The binder covered a patch of helix and neighbouring loops on a DUF1508 domain-containing protein from Clostridiaceae, where aromatic and leucine side chains lay among charged ones. It was a 76-residue helical minibinder. All structures and binding outcomes here were estimated by computation, and none was measured.

Target sequence: MAFFQVKLNPSGRFYFVFCHQEDFSMVSRSYADRAQLEESIVQLRKFSDLYEIIDRHPPAFYPCFLIHKECSGQVFFQAYGLKGDLIMTSMPFHTLAECQKAIAALKQRAKDSKVQDLT

Starting binder: QSRLERMERVVREFEEMIEEIERSGSSSAAYRRRAALKSLMRNFERLGKSASDDQLEDLIDEFENMLDEFADRRRR

Predicted starting complex, target first:
Amino acid sequence: MAFFQVKLNPSGRFYFVFCHQEDFSMVSRSYADRAQLEESIVQLRKFSDLYEIIDRHPPAFYPCFLIHKECSGQVFFQAYGLKGDLIMTSMPFHTLAECQKAIAALKQRAKDSKVQDLT
Amino acid sequence: QSRLERMERVVREFEEMIEEIERSGSSSAAYRRRAALKSLMRNFERLGKSASDDQLEDLIDEFENMLDEFADRRRR
Repeated sequence: MAFFQVKLNPSGRFYFVFCHQEDFSMVSRSYADRAQLEESIVQLRKFSDLYEIIDRHPPAFYPCFLIHKECSGQVFFQAYGLKGDLIMTSMPFHTLAECQKAIAALKQRAKDSKVQDLT
Repeated sequence: QSRLERMERVVREFEEMIEEIERSGSSSAAYRRRAALKSLMRNFERLGKSASDDQLEDLIDEFENMLDEFADRRRR
């Protein structure tokens, strides 16, 4: 099961989460404008399967999923859109394989994922 | 119009804007603007190569909107 959730943080800014099989670790940047958030979800639904996965910094191309490896051994990703803008940052995963599976789930499922409005 | 022709049209629009900026000067701001356009053009070509026909139509709309926004800013 995969879906987006739109939420409001305590400071009154909007954000969304992509949930896949009860994993809620994929969180958007915050937005002051709901319309910009909705556009970002639309962009992920339309194009995220085309995004390149990059593990070298800075990325040579946009859009992309950019993988970060921390000193702890934990791994997280960021998603950058068509204009090179940051869309999402994941919470840390324990392994590269877990991080890669999360990216693959988004690429595979975003197109058909429904949006839950929890604001 | 064929897929290739539509992609070539978008690329030509980027190239024309790059050339227009080159004609107006060689400042560091002009260099950065040309570099940004060249980067967007390369991104479009790369994405268009892998996109389905439906995705390509959406990409063209998005990148043409980016060009329009860029043109509006040149007056500043």

On binder helix 2, N43 met target Y62, R46 paired with target E52, and L47 rested on target L50 and P63. On helix 3, binder Q55, D58 and L59 lay along target K46, F47, D49 and L50, while binder E62, F63, M66 and E69 extended the interface to target L82 and K83. Each mutant was made from the current lead, initially this design, and edits always refer to the binder.

The mutant L47K+L59F+E62F+E69A was predicted to underperform the current lead by a wide margin. The binder adopted another pose, in which position 47 had left target L50 and P63, and position 59 had left target F47. Binder F62 lay against target S28, R29 and L86 to T89, and A69, unable to keep the salt bridge to target K83, met target Y15 and F24. Putting a charge into a nonpolar contact may have helped dislodge the binder.

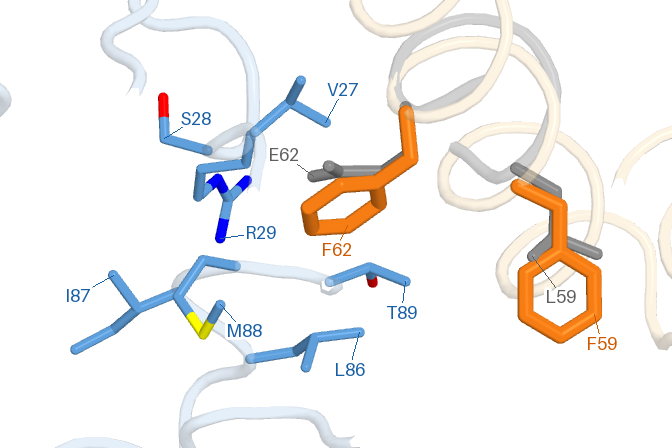
E62F and L59F are overlaid near target S28, R29 and L86 to T89, with old side chains gray, new ones orange and target residues blue. Here and below, any dashes link polar atoms that lie close in one sampled model; the text goes by what most predictions agree on, which may be fewer bonds.

For A51M+E62N against the current lead, the predicted binding advantage went heavily to the lead. Binder A51 had only grazed target L50, while E62 had rested on target F47 and L82, close to the like charge of target E39. The mutant could not be placed reliably, so any relief of that repulsion was apparently outweighed.

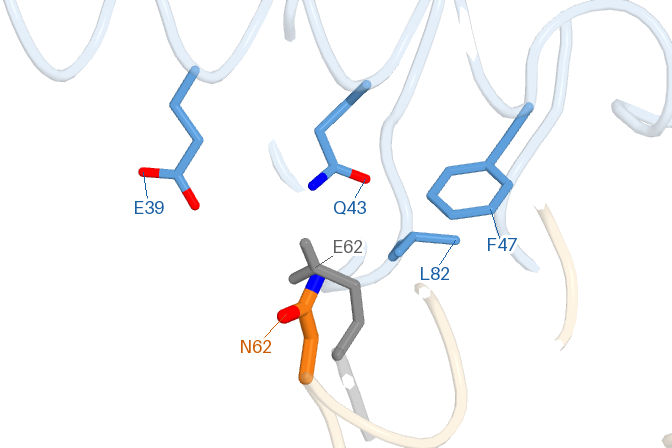
E62N is shown in an overlay with target E39, Q43, F47 and L82.

When R46M+S50M+Q55S+L59W was compared with the current lead, its predicted binding was judged far worse. No dependable pose emerged. Methionine could not reproduce the salt bridge from binder R46 to target E52, and serine was probably too short for the hydrogen bonds from binder Q55 to target D49 and the K46 backbone. Tryptophan may also have crowded target F47.

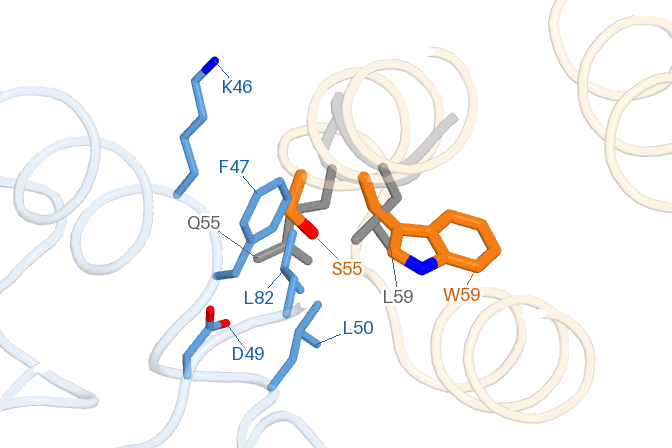
Q55S and L59W are overlaid beside target K46, F47, D49 and L50.

With D58N+L59V included, the binder was expected to fall far behind the current lead. Both original residues had leaned on target F47, and binder D58 had formed a salt bridge with target K46. Although conservative, the edits removed a charge and shortened a nonpolar side chain at the same spot, which may explain why the model found no convincing placement.

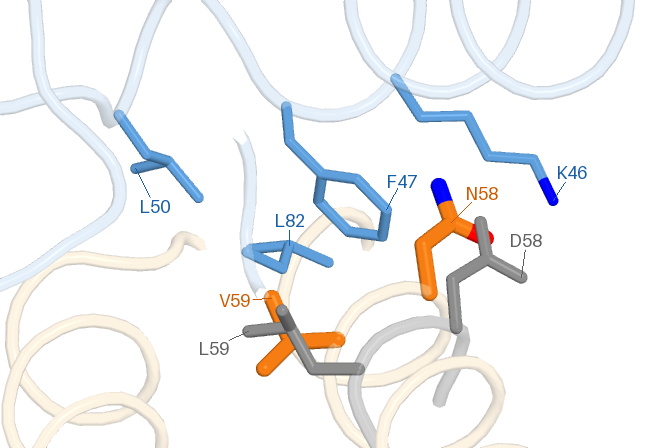
D58N and L59V appear with target K46, F47, L50 and L82.

For L40Y+E45K+L47I+S50K, the computed verdict was a gain. Where binder S50 had just brushed target L50, K50 lay against it, hydrogen-bonded to its backbone and formed a salt bridge with target E52. Binder I47 kept the contacts with target L50 and P63, and binder L59 picked up target L82. Binder Y40 only skimmed target K83, and K45 had no lasting partner. The reach and charge of binder K50 offered the likeliest explanation, though that edit was not isolated. All four edits were carried forward.

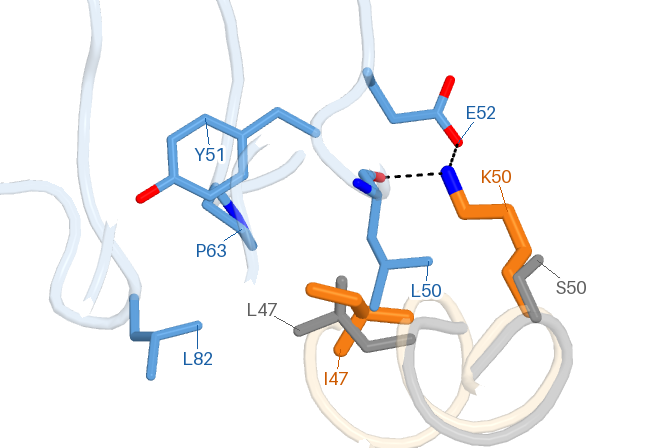
L47I and S50K appear with target L50, Y51, E52 and P63.

Modelled binding for F63Y+E64R showed a gain over the current lead. Binder Y63 sat on target L82 as the phenylalanine had, position 64 stayed out of steady contact, and binder L59 lost its recent contact with target L82. The contacts did not explain the improvement. This mutant became the current lead.

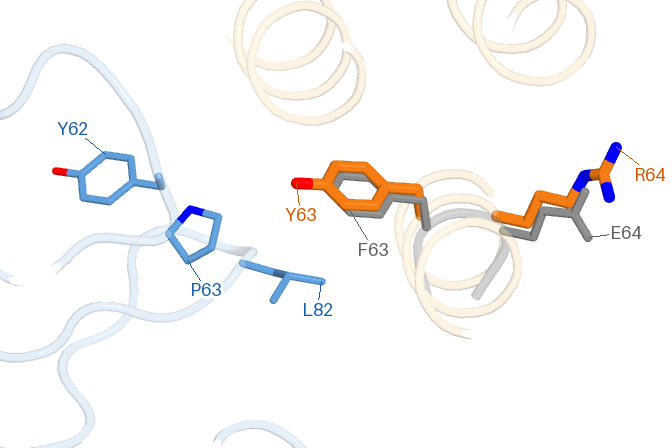
F63Y and E64R are shown with target Y62, P63 and L82.

In predicted standing, I21E+N43H+F44Y+M66Q fell far below the current lead. Binder N43 had touched target Y62 and hydrogen-bonded to its backbone, and binder M66 had covered target L82 and K83. The mutant had no trustworthy pose. Either contact could have suffered, and although binder I21 and F44 had no steady target partners, making them more polar might have disturbed the fold.

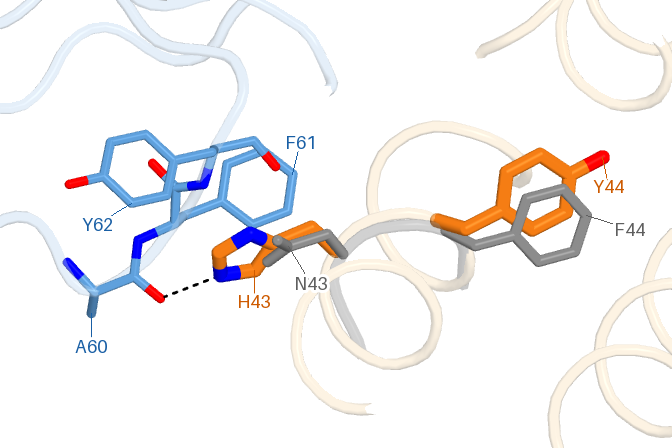
N43H and F44Y appear with target A60, F61 and Y62.

I60V+L67I against the current lead was roughly a tie in predicted binding. Neither helix 3 position engaged the target steadily before or after, and both remained nonpolar. The edits were not kept.

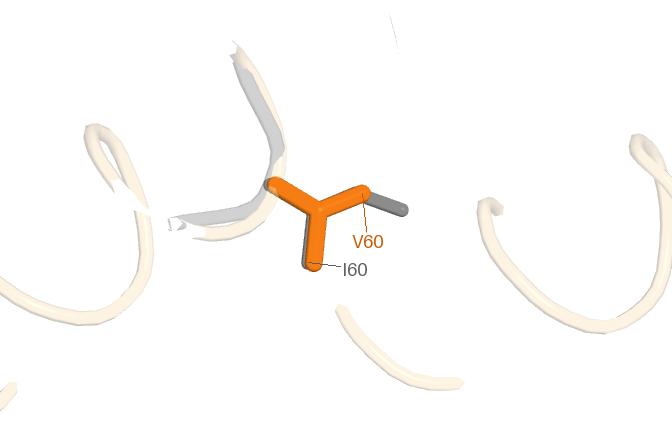
I60V is shown with no target residue near enough to draw.

Set beside the current lead, E20R+R76Q was judged about equivalent in computed binding. Binder position 20 on helix 1 and position 76 at the chain's end had no stable target contact in either form, which probably made their charges unimportant. The lead was unchanged.

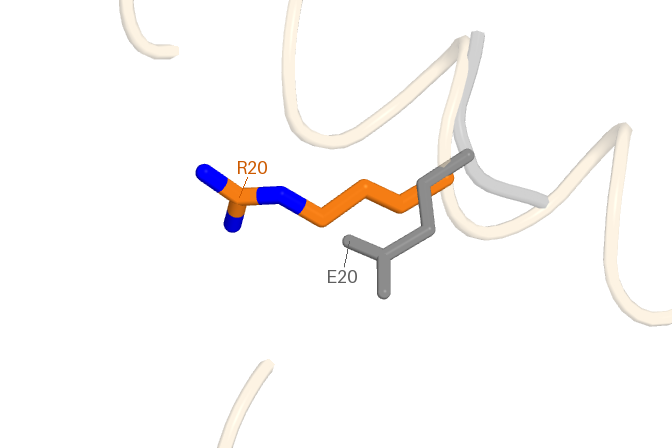
E20R is shown without target residues, as none lay close by.

With E8R+E62D in place, the binder was expected to track the current lead closely. Binder D62 stayed on target F47 and L82, no longer sat close to target E39, and formed a salt bridge with target K46. Binder D58 lost its own bridge to that lysine, so one charge pair seemed simply to replace another. Binder position 8 remained off the interface, and neither edit was kept.

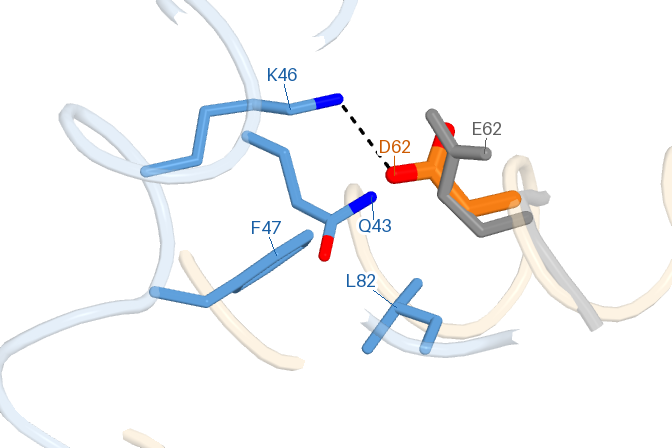
E62D appears with target Q43, K46, F47 and L82.

The predicted verdict on R46Q+K50R+A51S+Q55E was a large loss. The mutant's placement was uncertain. Binder R46 and K50 had both paired with target E52, and glutamine removed one of those charges. Binder Q55 had hydrogen-bonded to target D49 and the K46 backbone, whereas glutamate ordinarily cannot donate such bonds and might have repelled the aspartate.

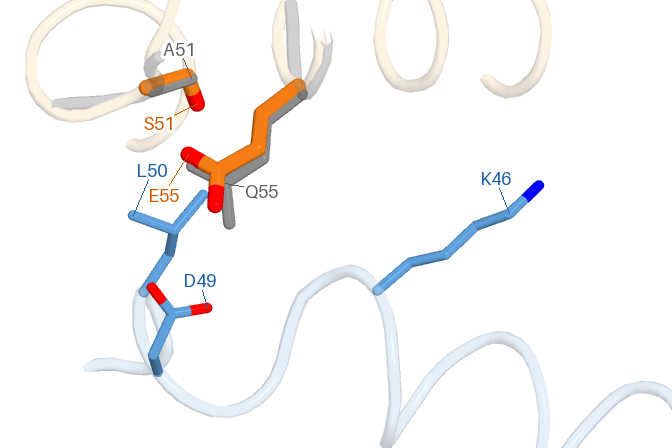
Q55E and A51S are overlaid beside target K46, D49 and L50.

Binding was modelled for R42K+K50F+A51R+E69Q, and the result was a steep loss relative to the current lead. In the lead, binder R42 had held the backbone of target A60 and leaned on target F61, while binder K50 and E69 had paired with target E52 and K83, respectively. The mutant sat differently, with its F50 unengaged and its Q69 against target K7, V17 and F24. Losing salt bridges on both helices plausibly released the original pose.

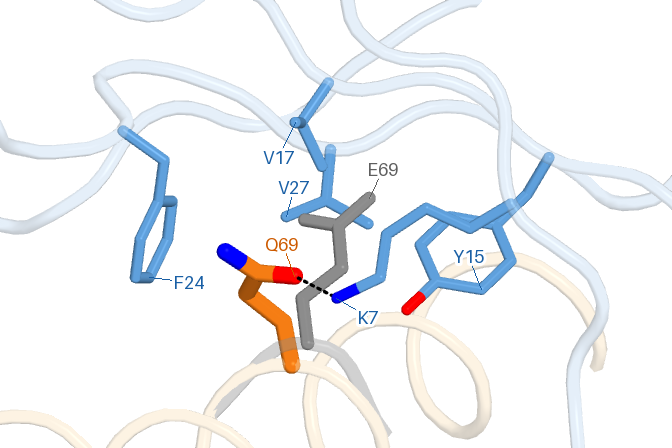
E69Q is shown in an overlay with target K7, Y15, V17 and F24.

The mutant R34A+E62D was predicted to roughly match the current lead. Binder D62 again took over the salt bridge to target K46 from binder D58 and stayed against target F47 and L82. Binder position 34 had no steady contact either way, which supported reading the aspartate as an even trade. The lead stayed as it was.

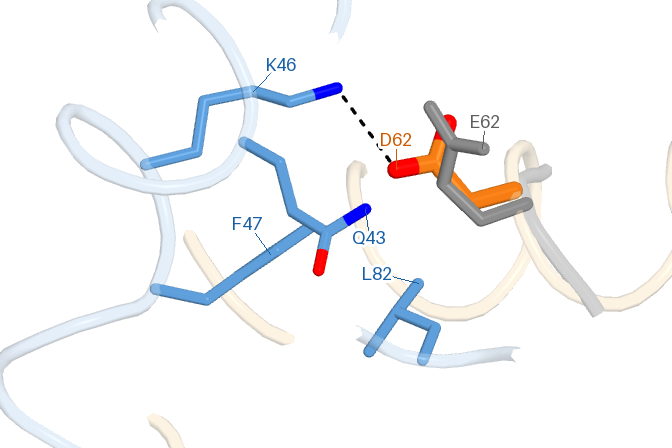
E62D is drawn among target Q43, K46, F47 and L82.

Between I47D+M66A and the current lead, predicted binding strongly favored the lead. Binder I47 had covered target L50 and P63, and binder M66 had covered target L82 and K83. In the mutant's altered pose, its D47 had no stable partner and its A66 merely grazed target V27. Removing nonpolar bulk from both helices was the probable cause.

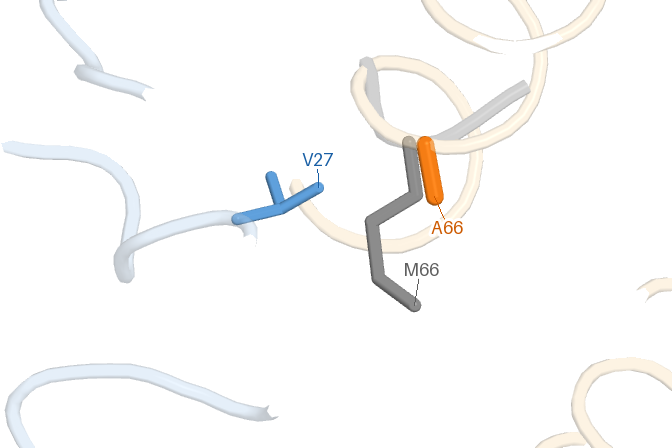
M66A is shown in an overlay with target V27.

Assessed against the current lead, K50D+E62Y was judged far worse in predicted binding. Binder D50 hardly reached target L50 and lacked the lysine's backbone hydrogen bond and its salt bridge to target E52. Binder R46 also stopped packing against that glutamate. Binder Y62 kept target F47 and L82 and added target Q43, so the charge reversal looked the likelier cause, although the tyrosine could not be cleared.

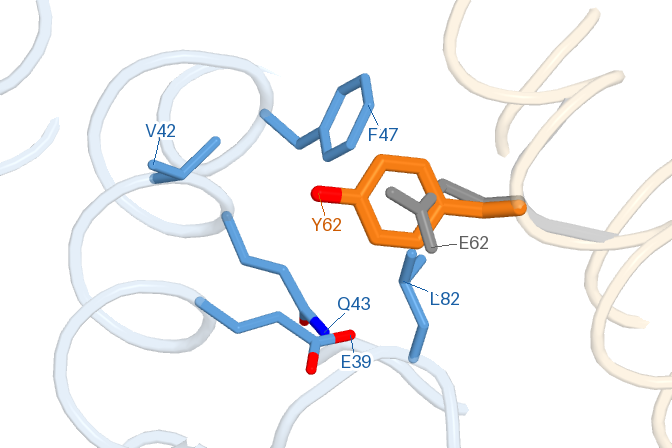
E62Y appears with target E39, Q43, F47 and L82.

Carrying N43F+R46M+I47L+Q55E, the binder was expected to bind far more weakly than the current lead. No reliable pose was found. The edits replaced the side chains that had made polar contacts with target Y62, E52, D49 and K46. Leucine at binder position 47 had already fitted in the starting design, making the other three edits the more likely causes.

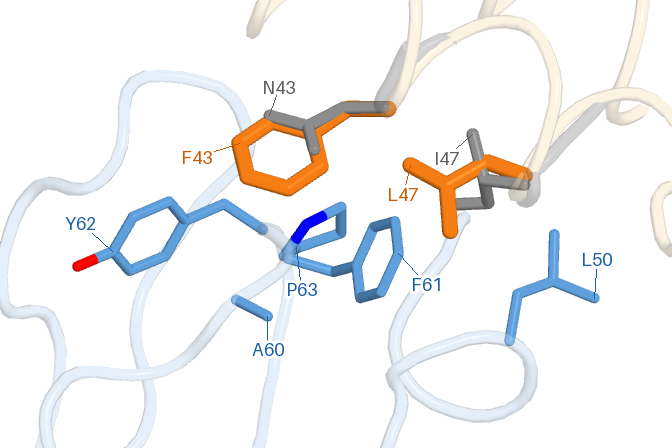
N43F and I47L are overlaid beside target L50, F61, Y62 and P63.

The best design overall carried L40Y+E45K+L47I+S50K+F63Y+E64R. It was predicted to bind better than the start, and its interface was modelled with confidence.

Final binder: QSRLERMERVVREFEEMIEEIERSGSSSAAYRRRAALKSYMRNFKRIGKKASDDQLEDLIDEYRNMLDEFADRRRR

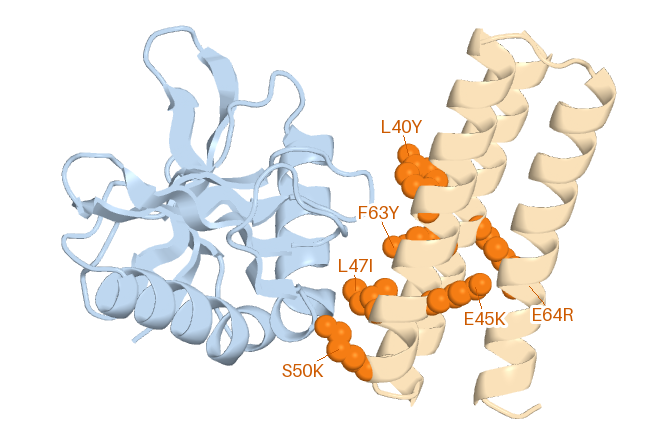
The whole final complex is shown with the target pale blue, the binder pale orange and side chains that differ from the start as orange spheres.

The predictions favored a binder that covered the target's nonpolar patches and matched the polar groups around them. On helix 2, that meant isoleucine or leucine at 47 for target L50 and P63, and long, positive side chains at 46 and 50 for target E52. Binder R42 and N43 supplied hydrogen bonds to the backbone of target A60 and Y62.

On helix 3, the favored design had glutamine at 55 for target D49 and K46, leucine at 59 for target F47, and an aromatic residue at 63 with methionine at 66 for target L82. Acids at binder positions 58 and 69 faced target K46 and K83, and either glutamate or aspartate served at 62.

The predictions disfavored mutants with a charge at binder position 47, an acid at 50 or 55, a different side-chain size at 59, or salt bridges removed without replacement. Because these edits always came with others, their individual effects remained inferences.